The nanobody covered a patch of helices, strands and a loop on an HTH hxlR-type domain-containing protein from Hyphomicrobiales, a surface that mixed small nonpolar side chains with lysines and arginines. All structures and binding effects described here were predicted by computation, and none was measured. Residues are numbered sequentially along each chain, not by an antibody scheme.

Target: MIWEARRQYARMRKWLPAGKEGKVHRPTENGFATAIKMVSGKWKLDIICELGASPRRFGRLRQSIPAISEKMLTQQLRELEADGLVNRKVHPGSPAKVVYSLTESGSTLCAGAEGLCRWGEQFRCSGQPA

Starting nanobody: DVQLVESGGGLVQPGGSLRLSCAASGFTSSLNAMGWFRQAPGKEREFIGAIFLSDGELFYAVSVKGRFTISRDNSKNTLYLQMNSLRPEDTAVYYCAAEGPGGGIDDDYDYWGQGTLVTVSS

Folding the sequences together gives this model.
Amino acid sequence: MIWEARRQYARMRKWLPAGKEGKVHRPTENGFATAIKMVSGKWKLDIICELGASPRRFGRLRQSIPAISEKMLTQQLRELEADGLVNRKVHPGSPAKVVYSLTESGSTLCAGAEGLCRWGEQFRCSGQPA
Amino acid sequence: DVQLVESGGGLVQPGGSLRLSCAASGFTSSLNAMGWFRQAPGKEREFIGAIFLSDGELFYAVSVKGRFTISRDNSKNTLYLQMNSLRPEDTAVYYCAAEGPGGGIDDDYDYWGQGTLVTVSS
Repeated sequence: MIWEARRQYARMRKWLPAGKEGKVHRPTENGFATAIKMVSGKWKLDIICELGASPRRFGRLRQSIPAISEKMLTQQLRELEADGLVNRKVHPGSPAKVVYSLTESGSTLCAGAEGLCRWGEQFRCSGQPA
Repeated sequence: DVQLVESGGGLVQPGGSLRLSCAASGFTSSLNAMGWFRQAPGKEREFIGAIFLSDGELFYAVSVKGRFTISRDNSKNTLYLQMNSLRPEDTAVYYCAAEGPGGGIDDDYDYWGQGTLVTVSS
């Protein structure tokens, strides 16, 4: 009796990483690693959290993150905009105002980061800050 | 000047819904944005959401996204806040606010209503 190995392998391979070469380059990055890369800049999570509370002009963001330089804030905002996490929009007024806000993707990232923020707060408050 | 009058506050059970209204009157043609804020006892005032009047773009604080909806009556200068799936932590005085052309030092809203109390309690 000939075992139908080709048929069983085809069915099993549908559940394994795809590819017909001996090297399969499926995305090896899990969703957590992707998220970490997106916010890996020194100030990106701080900016995302501030914008999660309210849309902000540049000056307000800088006041909320006092250690950041203007140059660094500019660079971080550009990267966040390019990654689709932050919107930059000119709103009419006298003077006109450039306002930053979270995109839908940025908002979901902000909500997801709350758990990490709470964990970090609890860890710091556990009595050994130094 | 601009006057803002909120209405629609009251007592509602957890999980319930409530719609707040904000009627704007006076010199409203210069307004750039209208929004909602709330302040619970002993807490700082919290931004809820806003509409930019130039293009109708909406923004919500992450804390209320998906539960609260802002809309306006195009013909009446009336802003609405539809609040669904209300929780006890939504208990606060709710304020309507409007941004005029000058803008404040804090990029805050120039005009404020007197507030309407929303209590979420069994």

Initially, framework residues F47, V62 and K65 lay against the target's loop and helices. In CDR2, F52 rested on target H91, F59 met target P55 and S101, and D55 and E57 formed salt bridges with target K89. In CDR3, E99 and D106 paired with target K97 and R60. Each mutant was compared with its parent, the best design up to that point.

## Mutant 1

F52→I ranked worse than the starting design. The phenylalanine had packed against target H91, and with isoleucine the complex could not be modelled reliably. A flat ring probably suited the histidine better than a branched side chain did.

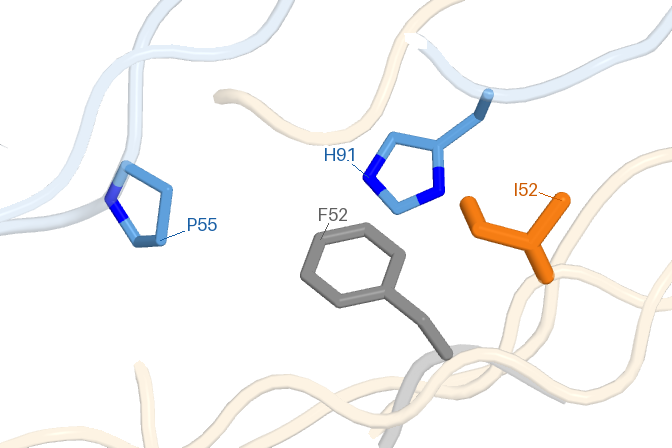
F52→I near target P55 and H91, with the old side chain in gray, the new one in orange and target residues in blue. Here and below, any dashes link polar atoms that lie close in one sampled model; some don't hold up in repeat predictions, and the text doesn't count them.

## Mutant 2

With F52→N and D107→Y, predicted affinity decreased. Asparagine removed the ring beside target H91, while tyrosine removed a negative charge that had just reached target R57 and R60. The binding mode became uncertain, and either loss could have mattered.

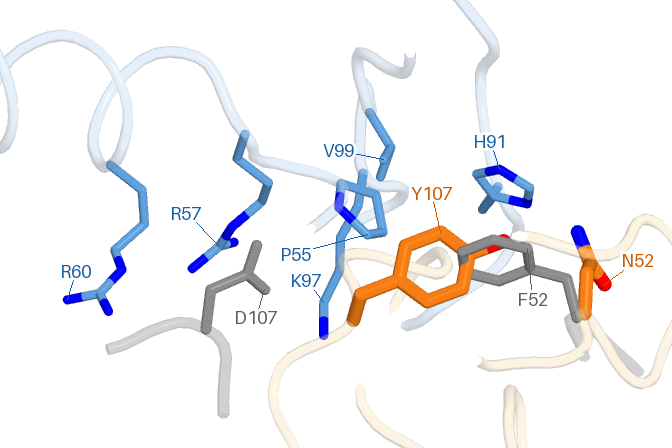
F52→N and D107→Y, overlaid on the parent's pose, with target R57, R60 and H91.

## Mutant 3

The combination N32→D, F52→I and E57→D was expected to reduce affinity. Binder N32 had only grazed target P92, whereas E57 had paired with target K89. No dependable structure emerged, but F52→I had already been unfavorable alone and may have sufficed.

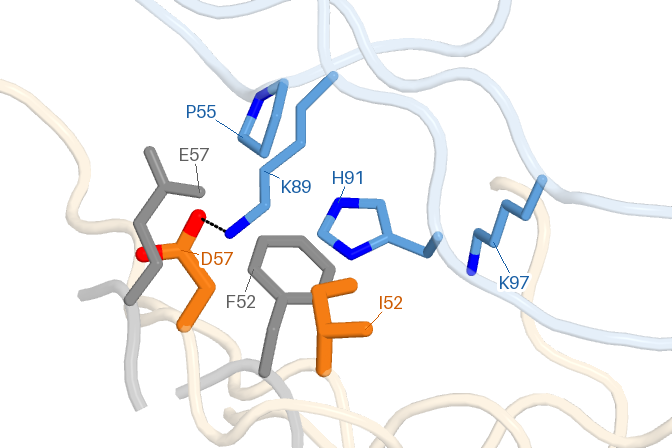
E57→D and F52→I with target P55, K89, H91 and K97.

## Mutant 4

Pairing F52→I with I105→F also ranked worse, so the starting design remained the parent. Binder I105 had only brushed target R57. The mutant's placement was unclear, and an added ring in CDR3 apparently did not make up for the one lost beside target H91.

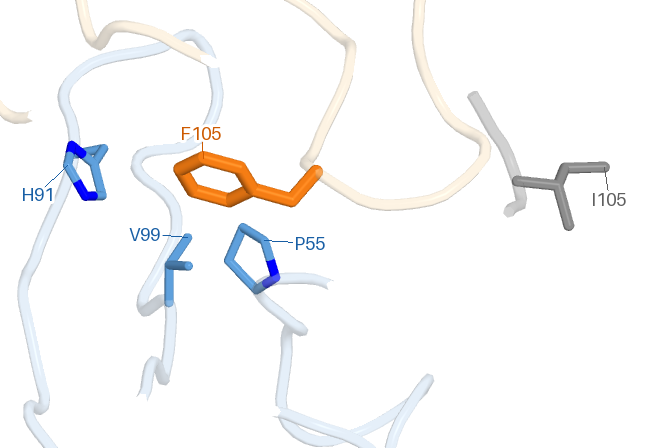
I105→F, overlaid on the parent's pose, with target P55, H91 and V99.

## Mutant 5

Together, N32→F and F52→Y were predicted to boost binding. In CDR1, F32 packed against target H91 and K97, where asparagine had hardly reached the target. Binder Y52 kept the contact with H91 and added target V99. The two rings plausibly buried more of the strand surface, though neither mutation was tested alone. Both were carried forward in the new parent.

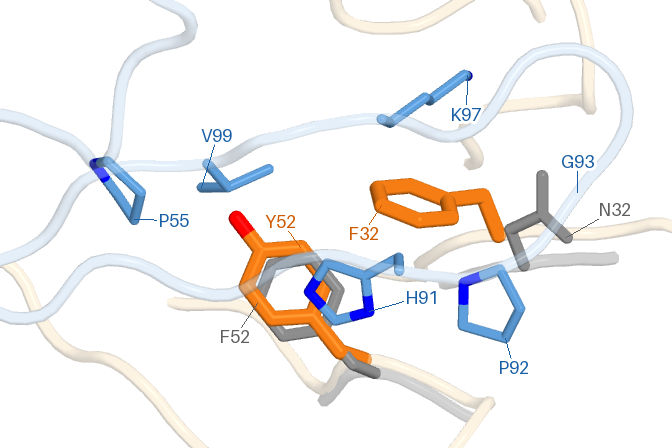
N32→F and F52→Y with target H91, P92, K97 and V99.

## Mutant 6

F32→D with E57→D was predicted to diminish binding. Aspartate replaced the ring lying on target H91 and K97, and the acid paired with target K89 became shorter. Lost packing was a plausible cause, but there was no trustworthy model to confirm it.

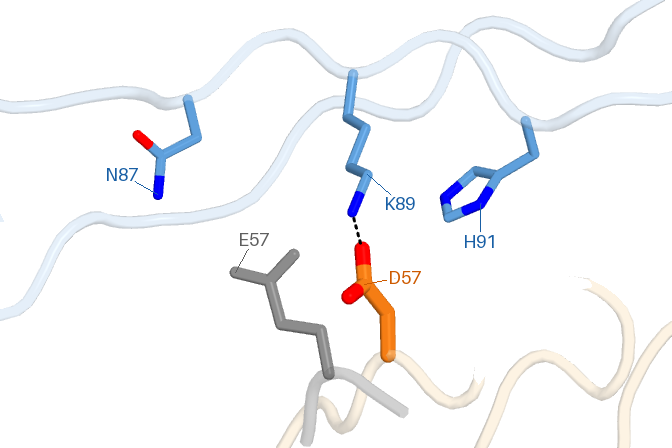
E57→D with target N87, K89 and H91.

## Mutant 7

Predicted affinity decreased sharply with E99→Y, P101→I and G104→E. In the parent, E99 had formed a salt bridge with target K97, P101 had skimmed the surface nearby, and the G104 backbone had hydrogen-bonded to target R57. The mutant could not be placed with confidence. Besides removing the salt bridge, the mutations may have reshaped CDR3, since proline and glycine strongly influence loop conformation.

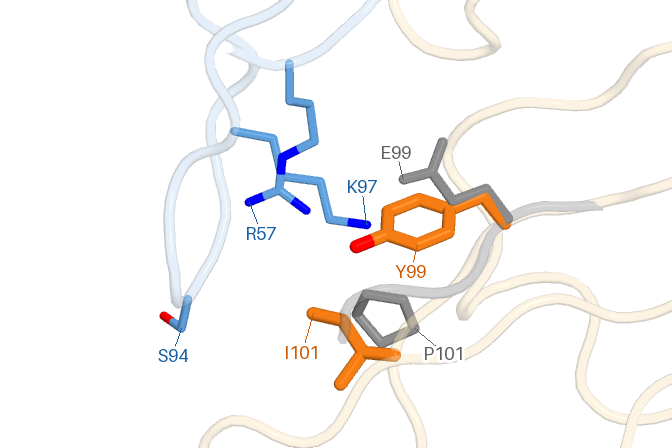
E99→Y and P101→I, overlaid on the parent's pose, with target R57, S94 and K97.

## Mutant 8

The mutant carrying F32→M, E99→S and D106→Y ranked far worse. It gave up both the ring and the acid that had met target K97, along with an acid lightly touching target R60 and Q63. Losing two negative charges beside a basic surface may have hurt, although no reliable pose was available to separate the effects.

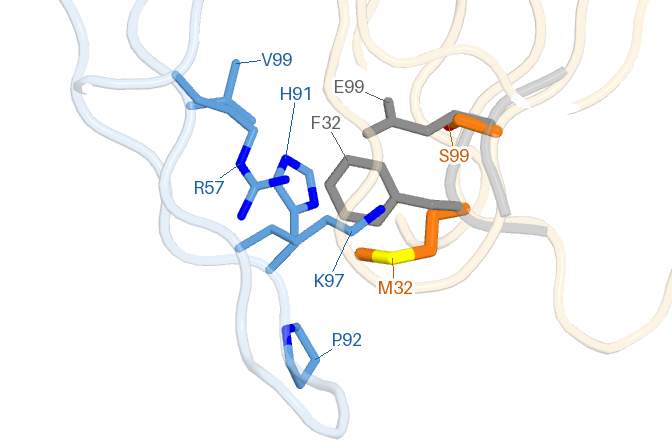
F32→M and E99→S, overlaid on the parent's pose, with target R57, H91 and K97.

## Mutant 9

G102→Q and I105→N left predicted affinity about the same. Binder Q102 packed against target K97, and N105 grazed target R57. Binder D106 and D107 also gained hydrogen bonds to R57, and D107 settled against target R60. These extra contacts brought no clear benefit, perhaps because polar groups must shed water to make them, and the parent was kept.

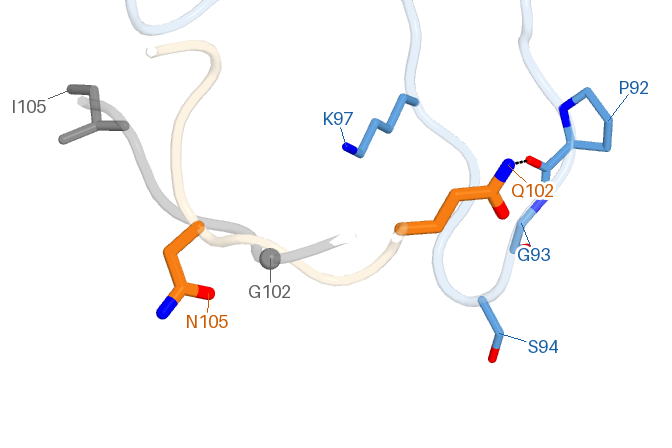
G102→Q and I105→N with target P92, S94 and K97, the parent overlaid on the new pose.

## Mutant 10

Y52→F with E57→D ranked level with the parent and was not adopted. Phenylalanine still contacted target H91 and V99, and aspartate still paired with target K89. The tyrosine hydroxyl and the acid's length therefore seemed unimportant here, which pointed to F32→D as the likelier problem in mutant 6.

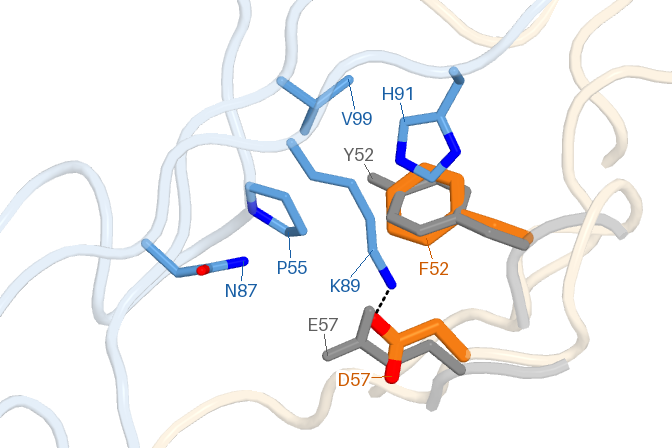
Y52→F and E57→D with target K89, H91 and V99.

## Mutant 11

Y52→L and F59→L were expected to reduce affinity greatly. The rings had covered target H91 and V99, and target P55 and S101, respectively. With two leucines, no convincing complex was predicted, suggesting that hydrophobicity could not replace aromatic size and shape at one or both positions.

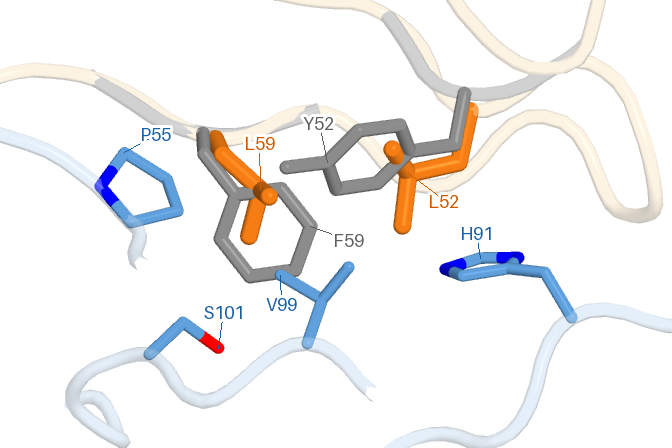
Y52→L and F59→L with target P55, H91, V99 and S101.

## Mutant 12

Combining Y52→F with G103→H made little difference to predicted binding, and the parent stayed. Phenylalanine again preserved the contacts with target H91 and V99, while binder H103, like the glycine before it, scarcely reached target P95. Added packing between binder E57 and target K89 gave no evident advantage.

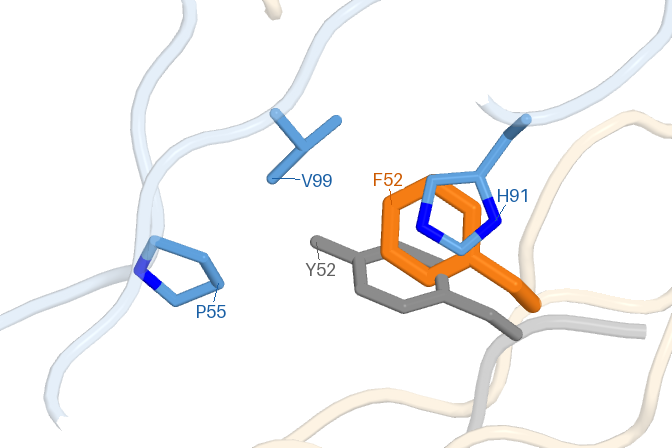
Y52→F with target P55, H91 and V99.

## Mutant 13

Y52→R with G102→Y ranked far worse. Arginine replaced the ring on target H91 and V99 with a positive charge, probably unwelcome among the target's lysines. Tyrosine added bulk where glycine had only brushed target K97. The pose was too uncertain to assign the loss to either.

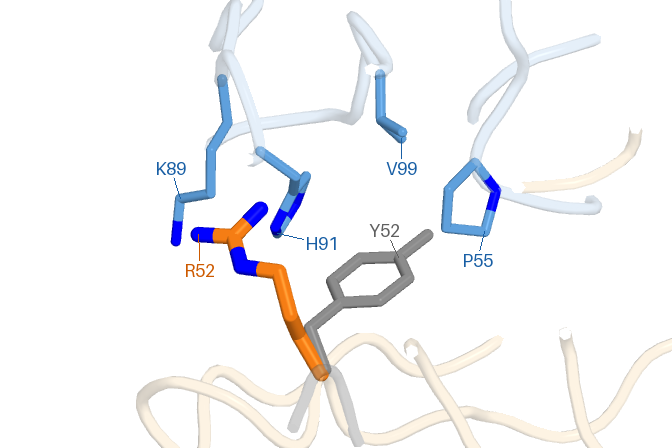
Y52→R, overlaid on the parent's pose, with target K89, H91 and V99.

## Mutant 14

The single mutation E57→Y was expected to enhance affinity greatly. It traded the salt bridge to target K89 for packing on K89 and H91, plausibly because a ring can lie along lysine's hydrocarbon stem. The nanobody also shifted: its S54 hydrogen-bonded to the backbone of target P92, and its D55 gained packing and a hydrogen bond with H91. Binder V62 lost its contacts with target G52 and S107. The gain may thus have reflected the whole rearrangement. This mutant became the parent.

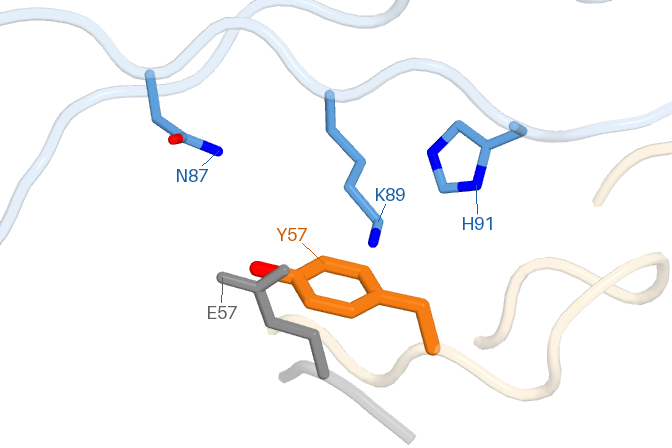
E57→Y with target N87, K89 and H91.

## Mutant 15

With Y57→E, E99→L and G104→V, predicted affinity increased, and all three were kept. Binder E57 regained its salt bridge to target K89. Binder E99 had paired with target R57 in the parent, whereas L99 made no lasting contact. Unlike the glycine it replaced, binder V104 packed against target H91, K97 and V99, the very residues that binder F32 now left. The pose shifted again, restoring binder V62's contacts.

Because position 57 had reverted, this design differed from mutant 5 only by E99→L and G104→V, so that pair accounted for its advantage over that earlier parent. Valine's packing offered the more visible explanation, but it was not isolated.

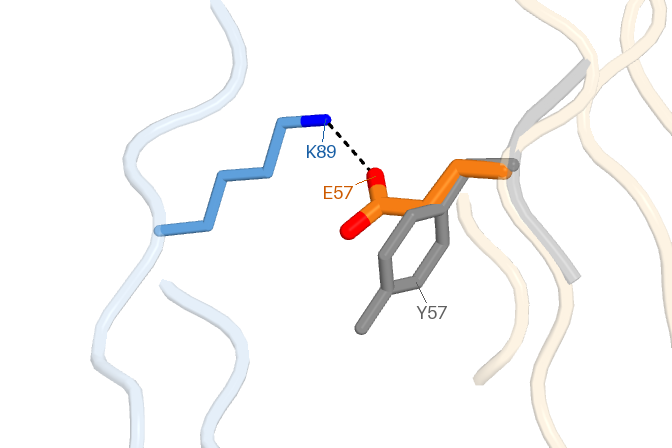
Y57→E with target K89, the parent overlaid on the new pose.

## What the predictions favored

Mutant 15 was the best design overall and ranked far better than the start. It carried N32→F, F52→Y, E99→L and G104→V, and its interface was modelled with confidence.

Final nanobody: DVQLVESGGGLVQPGGSLRLSCAASGFTSSLFAMGWFRQAPGKEREFIGAIYLSDGELFYAVSVKGRFTISRDNSKNTLYLQMNSLRPEDTAVYYCAALGPGGVIDDDYDYWGQGTLVTVSS

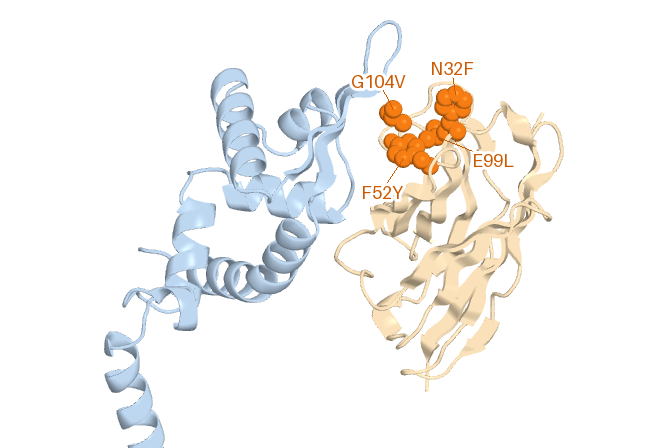
The final complex, with the target in pale blue, the binder in pale orange and side chains that differ from the start as orange spheres.

The predictions favored nonpolar cover over target H91, K97 and V99, supplied by phenylalanine or tyrosine at binder position 52 together with F32 or, in the final pose, V104. Facing target K89, binder position 57 accepted an acid, although tyrosine ranked far better in the one direct comparison. In the final model, binder D106, D107 and D108 formed salt bridges across target R56, R57, R60 and K97, suggesting that this stretch should stay acidic.

Binder F47, F59 and I105 packed around target P55, V62 sat against the helices, and K65 paired with target E104, though none of these was mutated alone. The changes to avoid were nonaromatic residues at binder position 52, which ranked worse in every mutant containing one, and, less certainly, loss of the F59 ring or of the CDR3 aspartates.